An isoleucine on a beta strand of the target, flanked by acidic residues and a nearby asparagine-rich helix end, offers a binder an exposed hydrophobic foothold. The target is UPF0102 protein FD188_1678 from an Ignavibacteria bacterium, possibly one domain of it, and the binder is a nanobody. Every structure and binding outcome here comes from computational prediction, not from measurement.

Target sequence: MSEAKNKRAKGKEGEDIARKFLEKLGYAIIEENYQFGHGEIDLIADDNGEIVFVEVKTRKSLEYGDPETAITKKKIAQIKKVAAAYLVNNNITEQTCRIDAIAILLQNERTPLINHYYNVG

Starting nanobody: QVQLVESGGGSVQAGGSLRLSCAASGQTSSIKSYGWFRQAPGKEREGVAALLVVSGFAYYADSVKGRFTVSLDNAKNTVYLQMNSLKPEDTALYYCAAADGILLGLRPPSSYTYWGQGTQVTVSA

Predicted structure:
């Protein structure tokens, strides 16, 4: 019964970790949890003039069957649709954009492991 | 569609502070970005600060970083430029600008659609 609550709490913690990671890299966080239709983008950032749409994936190392997961082609396609809407709705015409993924492994009694995958789409 | 009116300019001695205001009216819900520019006599208009409405994130020119702060009061549709530790080289006509798109970083004047008439800031030695 708390499985959905744990997933939301884990996802929120992972998004906070990803935000801080990107900020340390010098990215400016423009928006969080942007939704359009049935899709969403976890973070939207500015990387020195380039719009970065960020997918955050958070896991715990103790979960059975949780492979190291690259972002799927289907997920990339979904993000691209939502990203296109974002660009139109905000009249973004002067900047390039890309999609990044951040994989976070939460570890008991240790700092999380963070993998940043540049330009995955 | 959108009108911008600056206020708060004036004369101040070096080391002093001023707060500029930029009141936006009209179709203000369309505004996504604000910018502050300045133009000293005989010089090109230059970007001083910029602000993204969605996040409140701000960009600053190196010459004013740490001394100037831009902020937005969404309820009043008013952008502020708090100018501290003013220097004679800050003397200029200061302009507020706005765009209905997201503009990252300090963009040139041509990226902005709406402009105020400007307010004079004079800093004496």
């Amino acid at each position: 019964m708390s499985e959905a609550k744990n997933k939301r709490a884990k996802g929120k913690e992972g998004e906070d970790i990803a935000r801080k990671f990107l900020e340390k890299l010098g990215y400016a966080i423009i928006e969080e949890n942007y939704q359009f239709g049935h899709g969403e983008i976890d973070l939207i950032a500015d990387d020195n003039g380039e719009i970065v749409f960020v997918e955050v994936k958070t896991r715990k190392s103790l979960e059975y069957g949780d492979p190291e997961t690259a972002i799927t082609k289907k997920k990339i396609a979904q993000i691209k649709k939502v990203a296109a809407a974002y660009l139109v709705n905000n009249n973004i015409t002067e900047q390039t954009c890309r999609i990044d993924a951040i994989a976070i492994l939460l570890q008991n009694e240790r700092t999380p492991l963070i993998n940043h995958y540049y330009n995955v789409g | 569609q959108v009108q911008l009116v600056e206020s708060g300019g004036g004369s101040v001695q070096a080391g002093g502070s001023l707060r500029l205001s930029c009141a936006a009216s009209g179709q203000t819900s369309s505004i996504k970005s604000y910018g502050w520019f300045r133009q000293a006599p005989g010089k090109e208009r230059e970007g001083v600060a910029a602000l993204l409405v969605v996040s409140g994130f701000a960009y600053y020119a190196d010459s004013v970083k740490g001394r100037f702060t831009v902020s937005l009061d969404n309820a009043k549709n008013t952008v502020y430029l708090q100018m501290n530790s003013l220097k004679p080289e800050d003397t200029a006509l200061y302009y507020c600008a706005a765009a209905d798109g997201i503009l990252l970083g300090l963009r040139p004047p041509s990226s902005y659609t709406y402009w105020g008439q400007g307010t004079q800031v004079t800093v004496s030695a």

Numbering is sequential along each chain, with no antibody scheme. That isoleucine is target I30, and the binder's CDR2 loop meets it with L52 and S55, while binder V54, F57 and Y59 reach target E31, A28 and D46 respectively. In CDR3, L104 also touches I30, and I102 rests on target Y86, N90 and I92. Each mutant is built from the best design so far, initially this starting nanobody, and compared with it.

The first mutant has K to I at position 32, Y to H at position 59 and R to D at position 107, and this form is predicted to grip the target far less tightly. Binder K32, in CDR1, lay against target N90, Y59 hydrogen bonded to D46, and R107 grazed E94 and Q95. The mutant cannot be placed reliably. A shorter histidine may miss D46, and aspartate may repel E94, but neither explanation is tested alone.

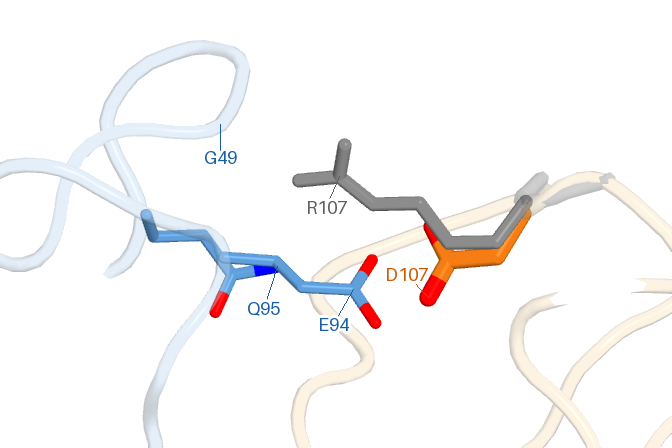
R to D at position 107, laid onto the earlier pose near target G49, E94 and Q95, with the old side chain gray, the new one orange and target residues blue. Dashes in these pictures mark polar contacts in a single prediction; only those that persist from model to model count as bonds in the text.

With K to V at position 32 and L to E at position 104, the binder may well bind much less avidly, the model suggests. Binder L104 sat among target I30, D46, G49, I51 and Q95, and no dependable arrangement replaces this. Glutamate would bring negative charge against hydrophobic side chains and an aspartate, a plausible penalty, though valine also gives up the lysine's reach toward N90.

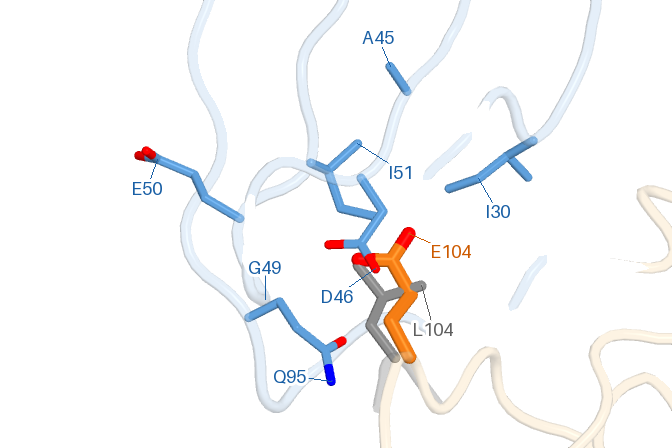
L to E at position 104, laid onto the earlier pose among target I30, D46, I51 and Q95.

With G to T at position 101 and S to K at position 111 in place, predicted binding is much weaker than for the best design so far. Binder G101 only brushed target N90 and N91, whereas T101 touches N91 and hydrogen bonds to its backbone. Binder K111 turns a hydrogen bond with target E94 into a salt bridge, and K32 and F57 gain contacts too. These gains do not explain the decline, a reminder that added contacts need not mean a better design.

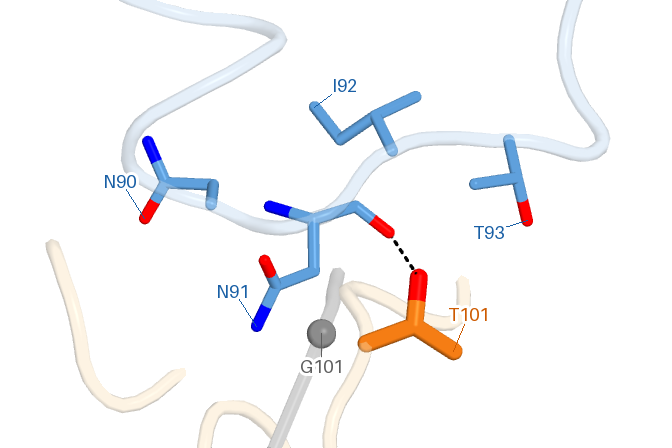
G to T at position 101, beside target N90, N91 and I92.

The computed effect of S to D at position 55, F to I at position 57 and Y to W at position 59 is a large reduction in binding. These CDR2 residues met target I30, A28 and D46 respectively, and the mutant's placement is uncertain. Aspartate would sit near target E31, and tryptophan lacks the hydroxyl suited to D46, so several causes are possible.

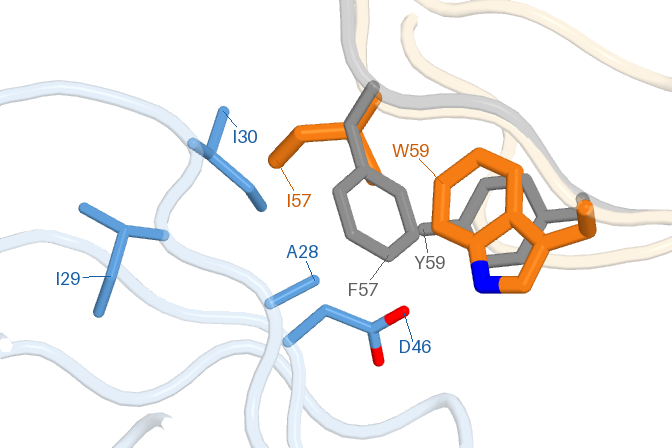
Y to W at position 59 and F to I at position 57, laid onto the earlier pose beside target A28, I29, I30 and D46.

If G to D at position 105 and S to G at position 111 are applied, binding is expected to drop sharply. Binder G105 skimmed target D46, and S111 hydrogen bonded to E94. No trustworthy complex emerges. The edits put an acid near an acid and remove a hydrogen-bonding hydroxyl, and either could matter.

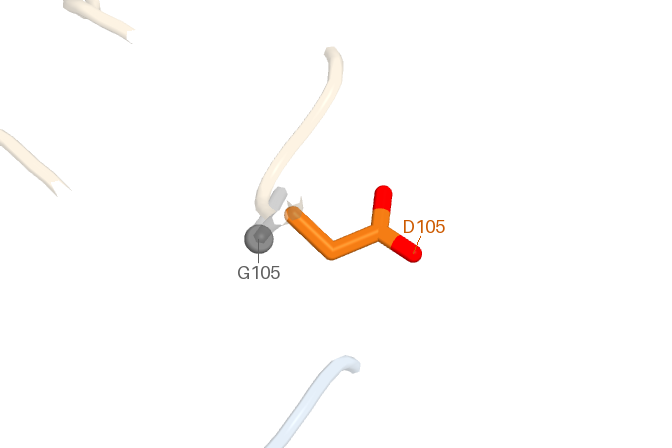
G to D at position 105, laid onto the earlier pose, with no target residue close enough to draw.

The form with G to E at position 101 and L to I at position 104 is predicted to hold the target far less tightly. The model cannot settle on how it docks. Isoleucine keeps the hydrophobic character L104 offered target I30 and I51, but branches closer to the backbone. Both substitutions at binder position 101 have accompanied large losses, so the loop may need glycine's flexibility there.

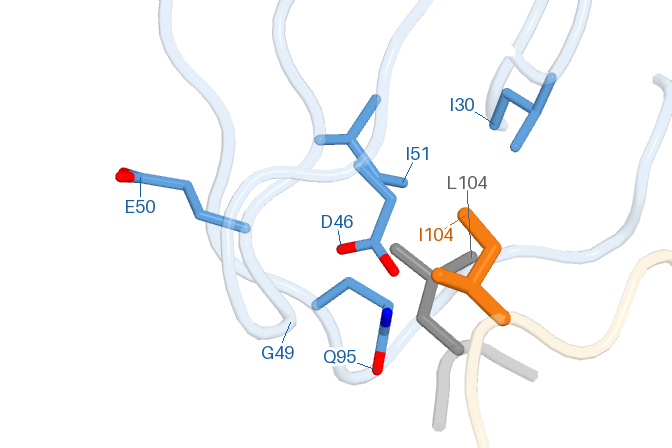
L to I at position 104, among target I30, D46, I51 and Q95.

With S to L at position 55 and L to P at position 104, the binder may well be much less avid, according to the prediction. Both original residues touched target I30, and the new contacts cannot be read with confidence. Leucine could crowd the space serine occupied, while proline shortens the reach of position 104 and constrains the CDR3 backbone.

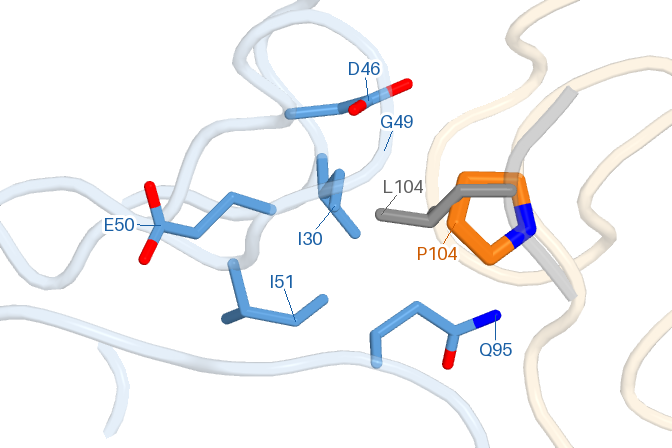
L to P at position 104, laid onto the earlier pose among target I30, D46, I51 and Q95.

With F to Y at position 57 and S to K at position 111 in place, modelled binding is stronger than for the best design so far. Binder Y57 keeps the ring against target A28, and K111 replaces serine's hydrogen bond with a salt bridge to E94. Complementary charge is an appealing explanation, but the same lysine appeared in a much poorer mutant alongside T101, so it is no guarantee, and tyrosine may contribute. Both edits are carried forward.

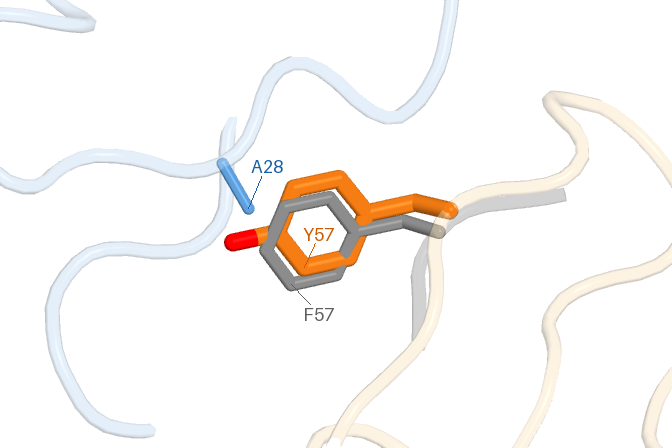
F to Y at position 57, beside target A28.

The predicted effect of L to H at position 52 and Y to H at position 57 is a steep reduction in binding. Binder L52 covered target I30 and Y57 lay on A28, but this mutant has no reliable placement. Histidine is more polar than leucine and smaller than tyrosine, and probably covers this nonpolar stretch less well.

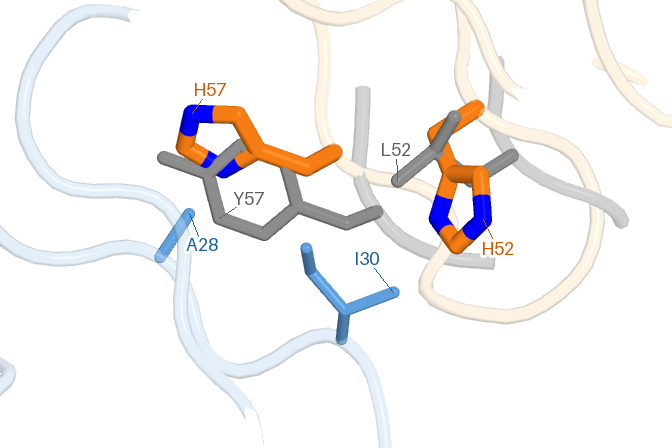
Y to H at position 57 and L to H at position 52, beside target A28 and I30.

If S to D at position 55, Y to D at position 57 and D to R at position 100 are applied, computed binding falls a long way. The docking becomes uncertain. Two new carboxylates would face the nonpolar surface of target I30 and A28. Binder D100 bonded to target N91 through its backbone, which arginine could also do, although a changed side chain might reshape the loop.

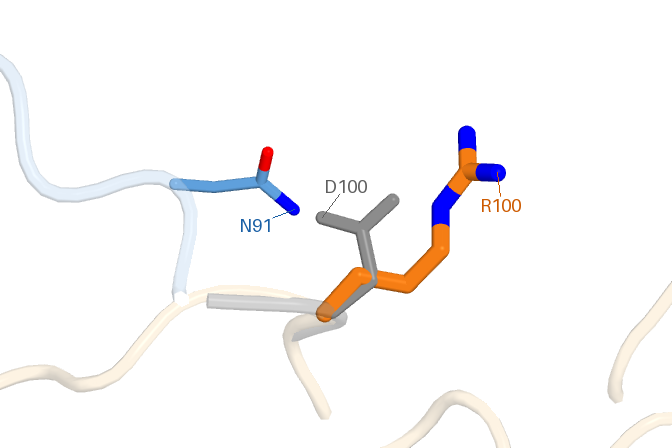
D to R at position 100, laid onto the earlier pose beside target N91.

The form with S to R at position 55, Y to F at position 57 and L to K at position 104 is predicted to grip far less tightly. No convincing complex is found. Phenylalanine already met target A28 in the starting design, so suspicion falls more on the two charges introduced beside target I30. Nearby acids such as target D46 may not repay the cost of burying them.

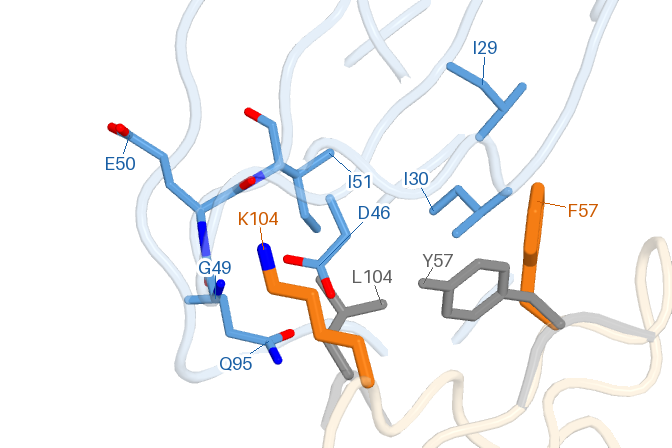
L to K at position 104 and Y to F at position 57, laid onto the earlier pose near target I29, I30, D46 and I51.

With Y to F at position 57 and I to N at position 102, the model suggests the binder may well bind far less avidly. Binder I102 nestled against target Y86, N90 and I92, with a backbone-to-backbone hydrogen bond to N90. The mutant's position is unresolved. Asparagine probably suits the aromatic and aliphatic neighbours poorly, though the return to F57 may share the cost.

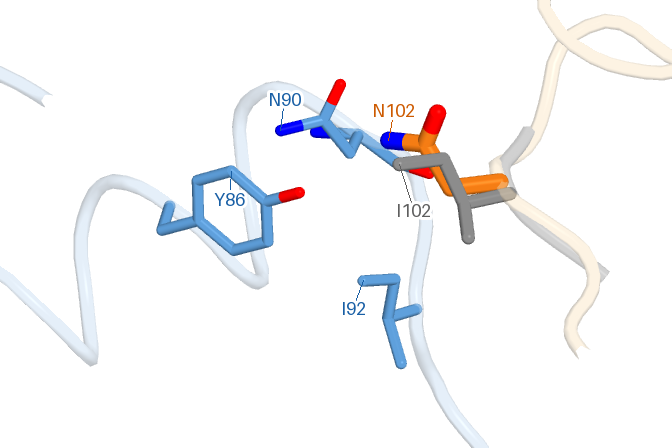
I to N at position 102, laid onto the earlier pose among target Y86, N90 and I92.

With L to I at position 52, I to L at position 102 and R to Q at position 107 in place, predicted binding is stronger than for the best design so far. Binder I52 still covers target I30. L102 keeps the old contacts and adds a backbone hydrogen bond to target Q95, while Q107 makes no lasting contact where arginine only grazed the surface.

Elsewhere, binder K32 gains a hydrogen bond to the backbone of target N89, V54 shifts from target E31 toward N90, and S55 trades packing against target I30 for a hydrogen bond to its backbone. Reshaping the hydrophobic side chains may let the loops settle better, but no edit can be credited separately. All three are carried forward.

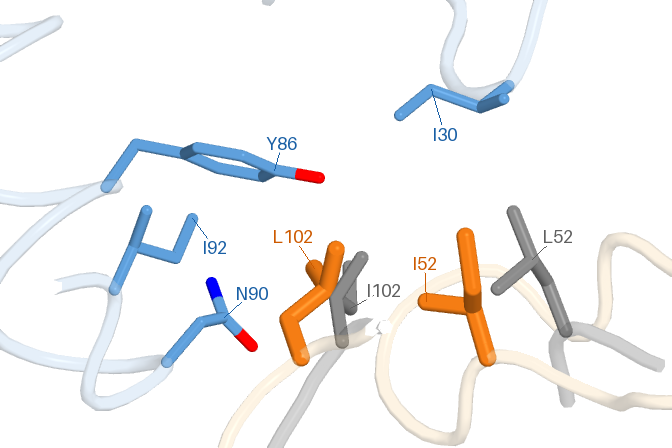
I to L at position 102 and L to I at position 52, near target I30, Y86, N90 and I92.

The computed effect of V to L at position 54 and G to N at position 105 is roughly neutral. Binder V54 touched target Y86 and N90, whereas L54 turns to E31 and Y34, and binder L102 loses touch with Y86. N105 skims target D46 as glycine did. Gains and losses may offset each other, and neither edit is kept.

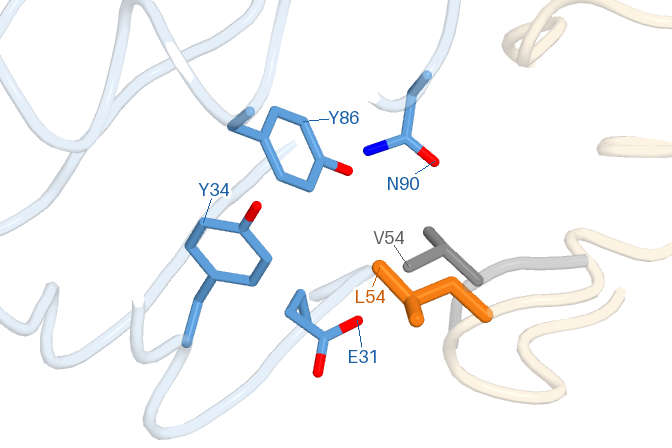
V to L at position 54, near target E31, Y34, Y86 and N90.

If S to T at position 55, Y to R at position 57 and L to I at position 102 are applied, binding is expected to go down greatly. Binder S55 bonded to the backbone of target I30, and Y57 now spanned A28, I29 and I30. The mutant cannot be positioned with confidence. Earlier designs docked with I102, which points tentatively to threonine's extra bulk or arginine's charge against the strand.

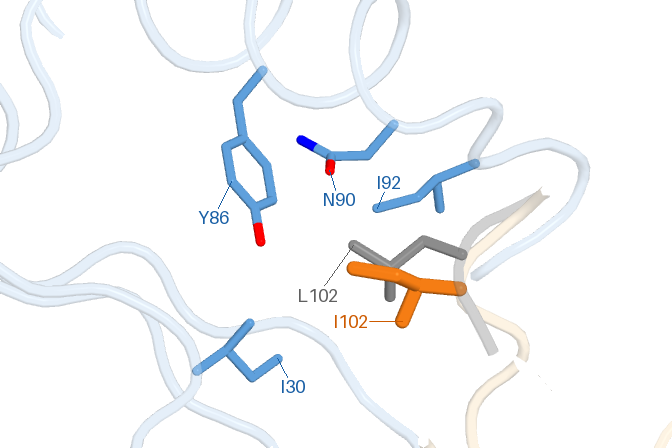
L to I at position 102, near target I30, Y86, N90 and I92.

The form with Y to I at position 57, L to K at position 103 and L to I at position 104 is predicted to grip less tightly. Binder I57 retains the contacts with target A28, I29 and I30, while K103 loses leucine's faint touch on Q95. I104 keeps target D46 and G49 but exchanges Q95 for I30 and I51. Binder I52 leaves I30, V54 leaves N90, and K32 loses its bond to target N89. Isoleucine can evidently dock at positions 57 and 104, but the rearranged interface seems less favorable, and the edits are dropped.

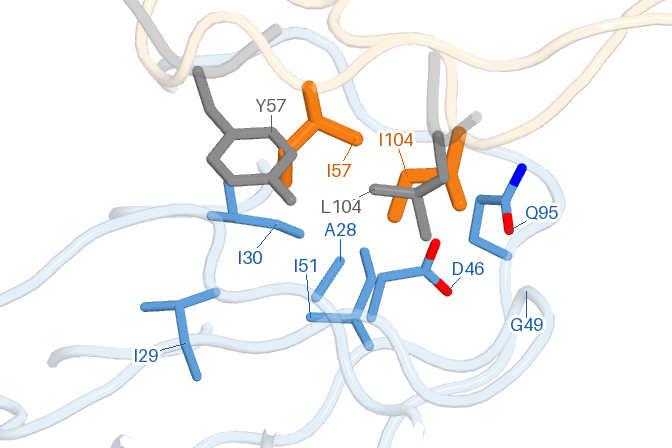
L to I at position 104 and Y to I at position 57, near target A28, I29, I30, D46 and I51.

The best design overall carries I52, Y57, L102, Q107 and K111. It is predicted to bind better than the start, with moderate confidence in its interface.

Final nanobody: QVQLVESGGGSVQAGGSLRLSCAASGQTSSIKSYGWFRQAPGKEREGVAALIVVSGYAYYADSVKGRFTVSLDNAKNTVYLQMNSLKPEDTALYYCAAADGLLLGLQPPSKYTYWGQGTQVTVSA

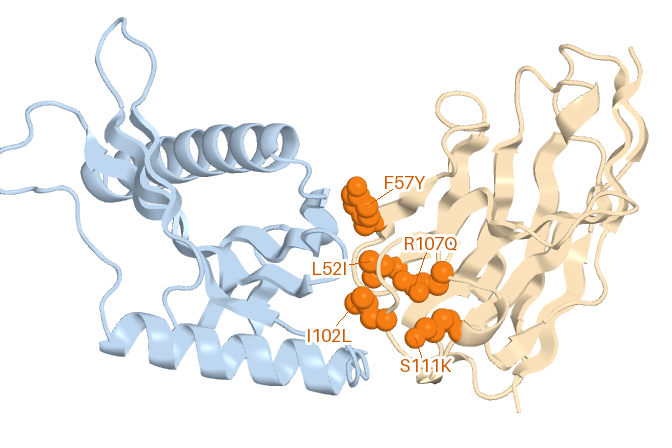
The final complex, with the target pale blue, the binder pale orange and side chains that differ from the start as orange spheres.

The predictions favor hydrophobic cover in three places: an aliphatic side chain at binder position 52 and tyrosine at 57 along target A28 to I30, leucine at 102 against Y86, N90 and I92, and leucine at 104 beside D46, G49 and Q95. Around these, they favor a small serine at binder position 55 for the I30 backbone, tyrosine at 59 for D46, and lysines at 32 and 111 for the N89 backbone and E94. Binder position 54 appears to accept valine or leucine, and glycine looks safest at 101.

They disfavor charged or strongly polar replacements at the hydrophobic positions, larger side chains at 55, proline at 104, and new acids near target D46 or E94. Because every mutant combines edits, these preferences remain inferences from predicted patterns.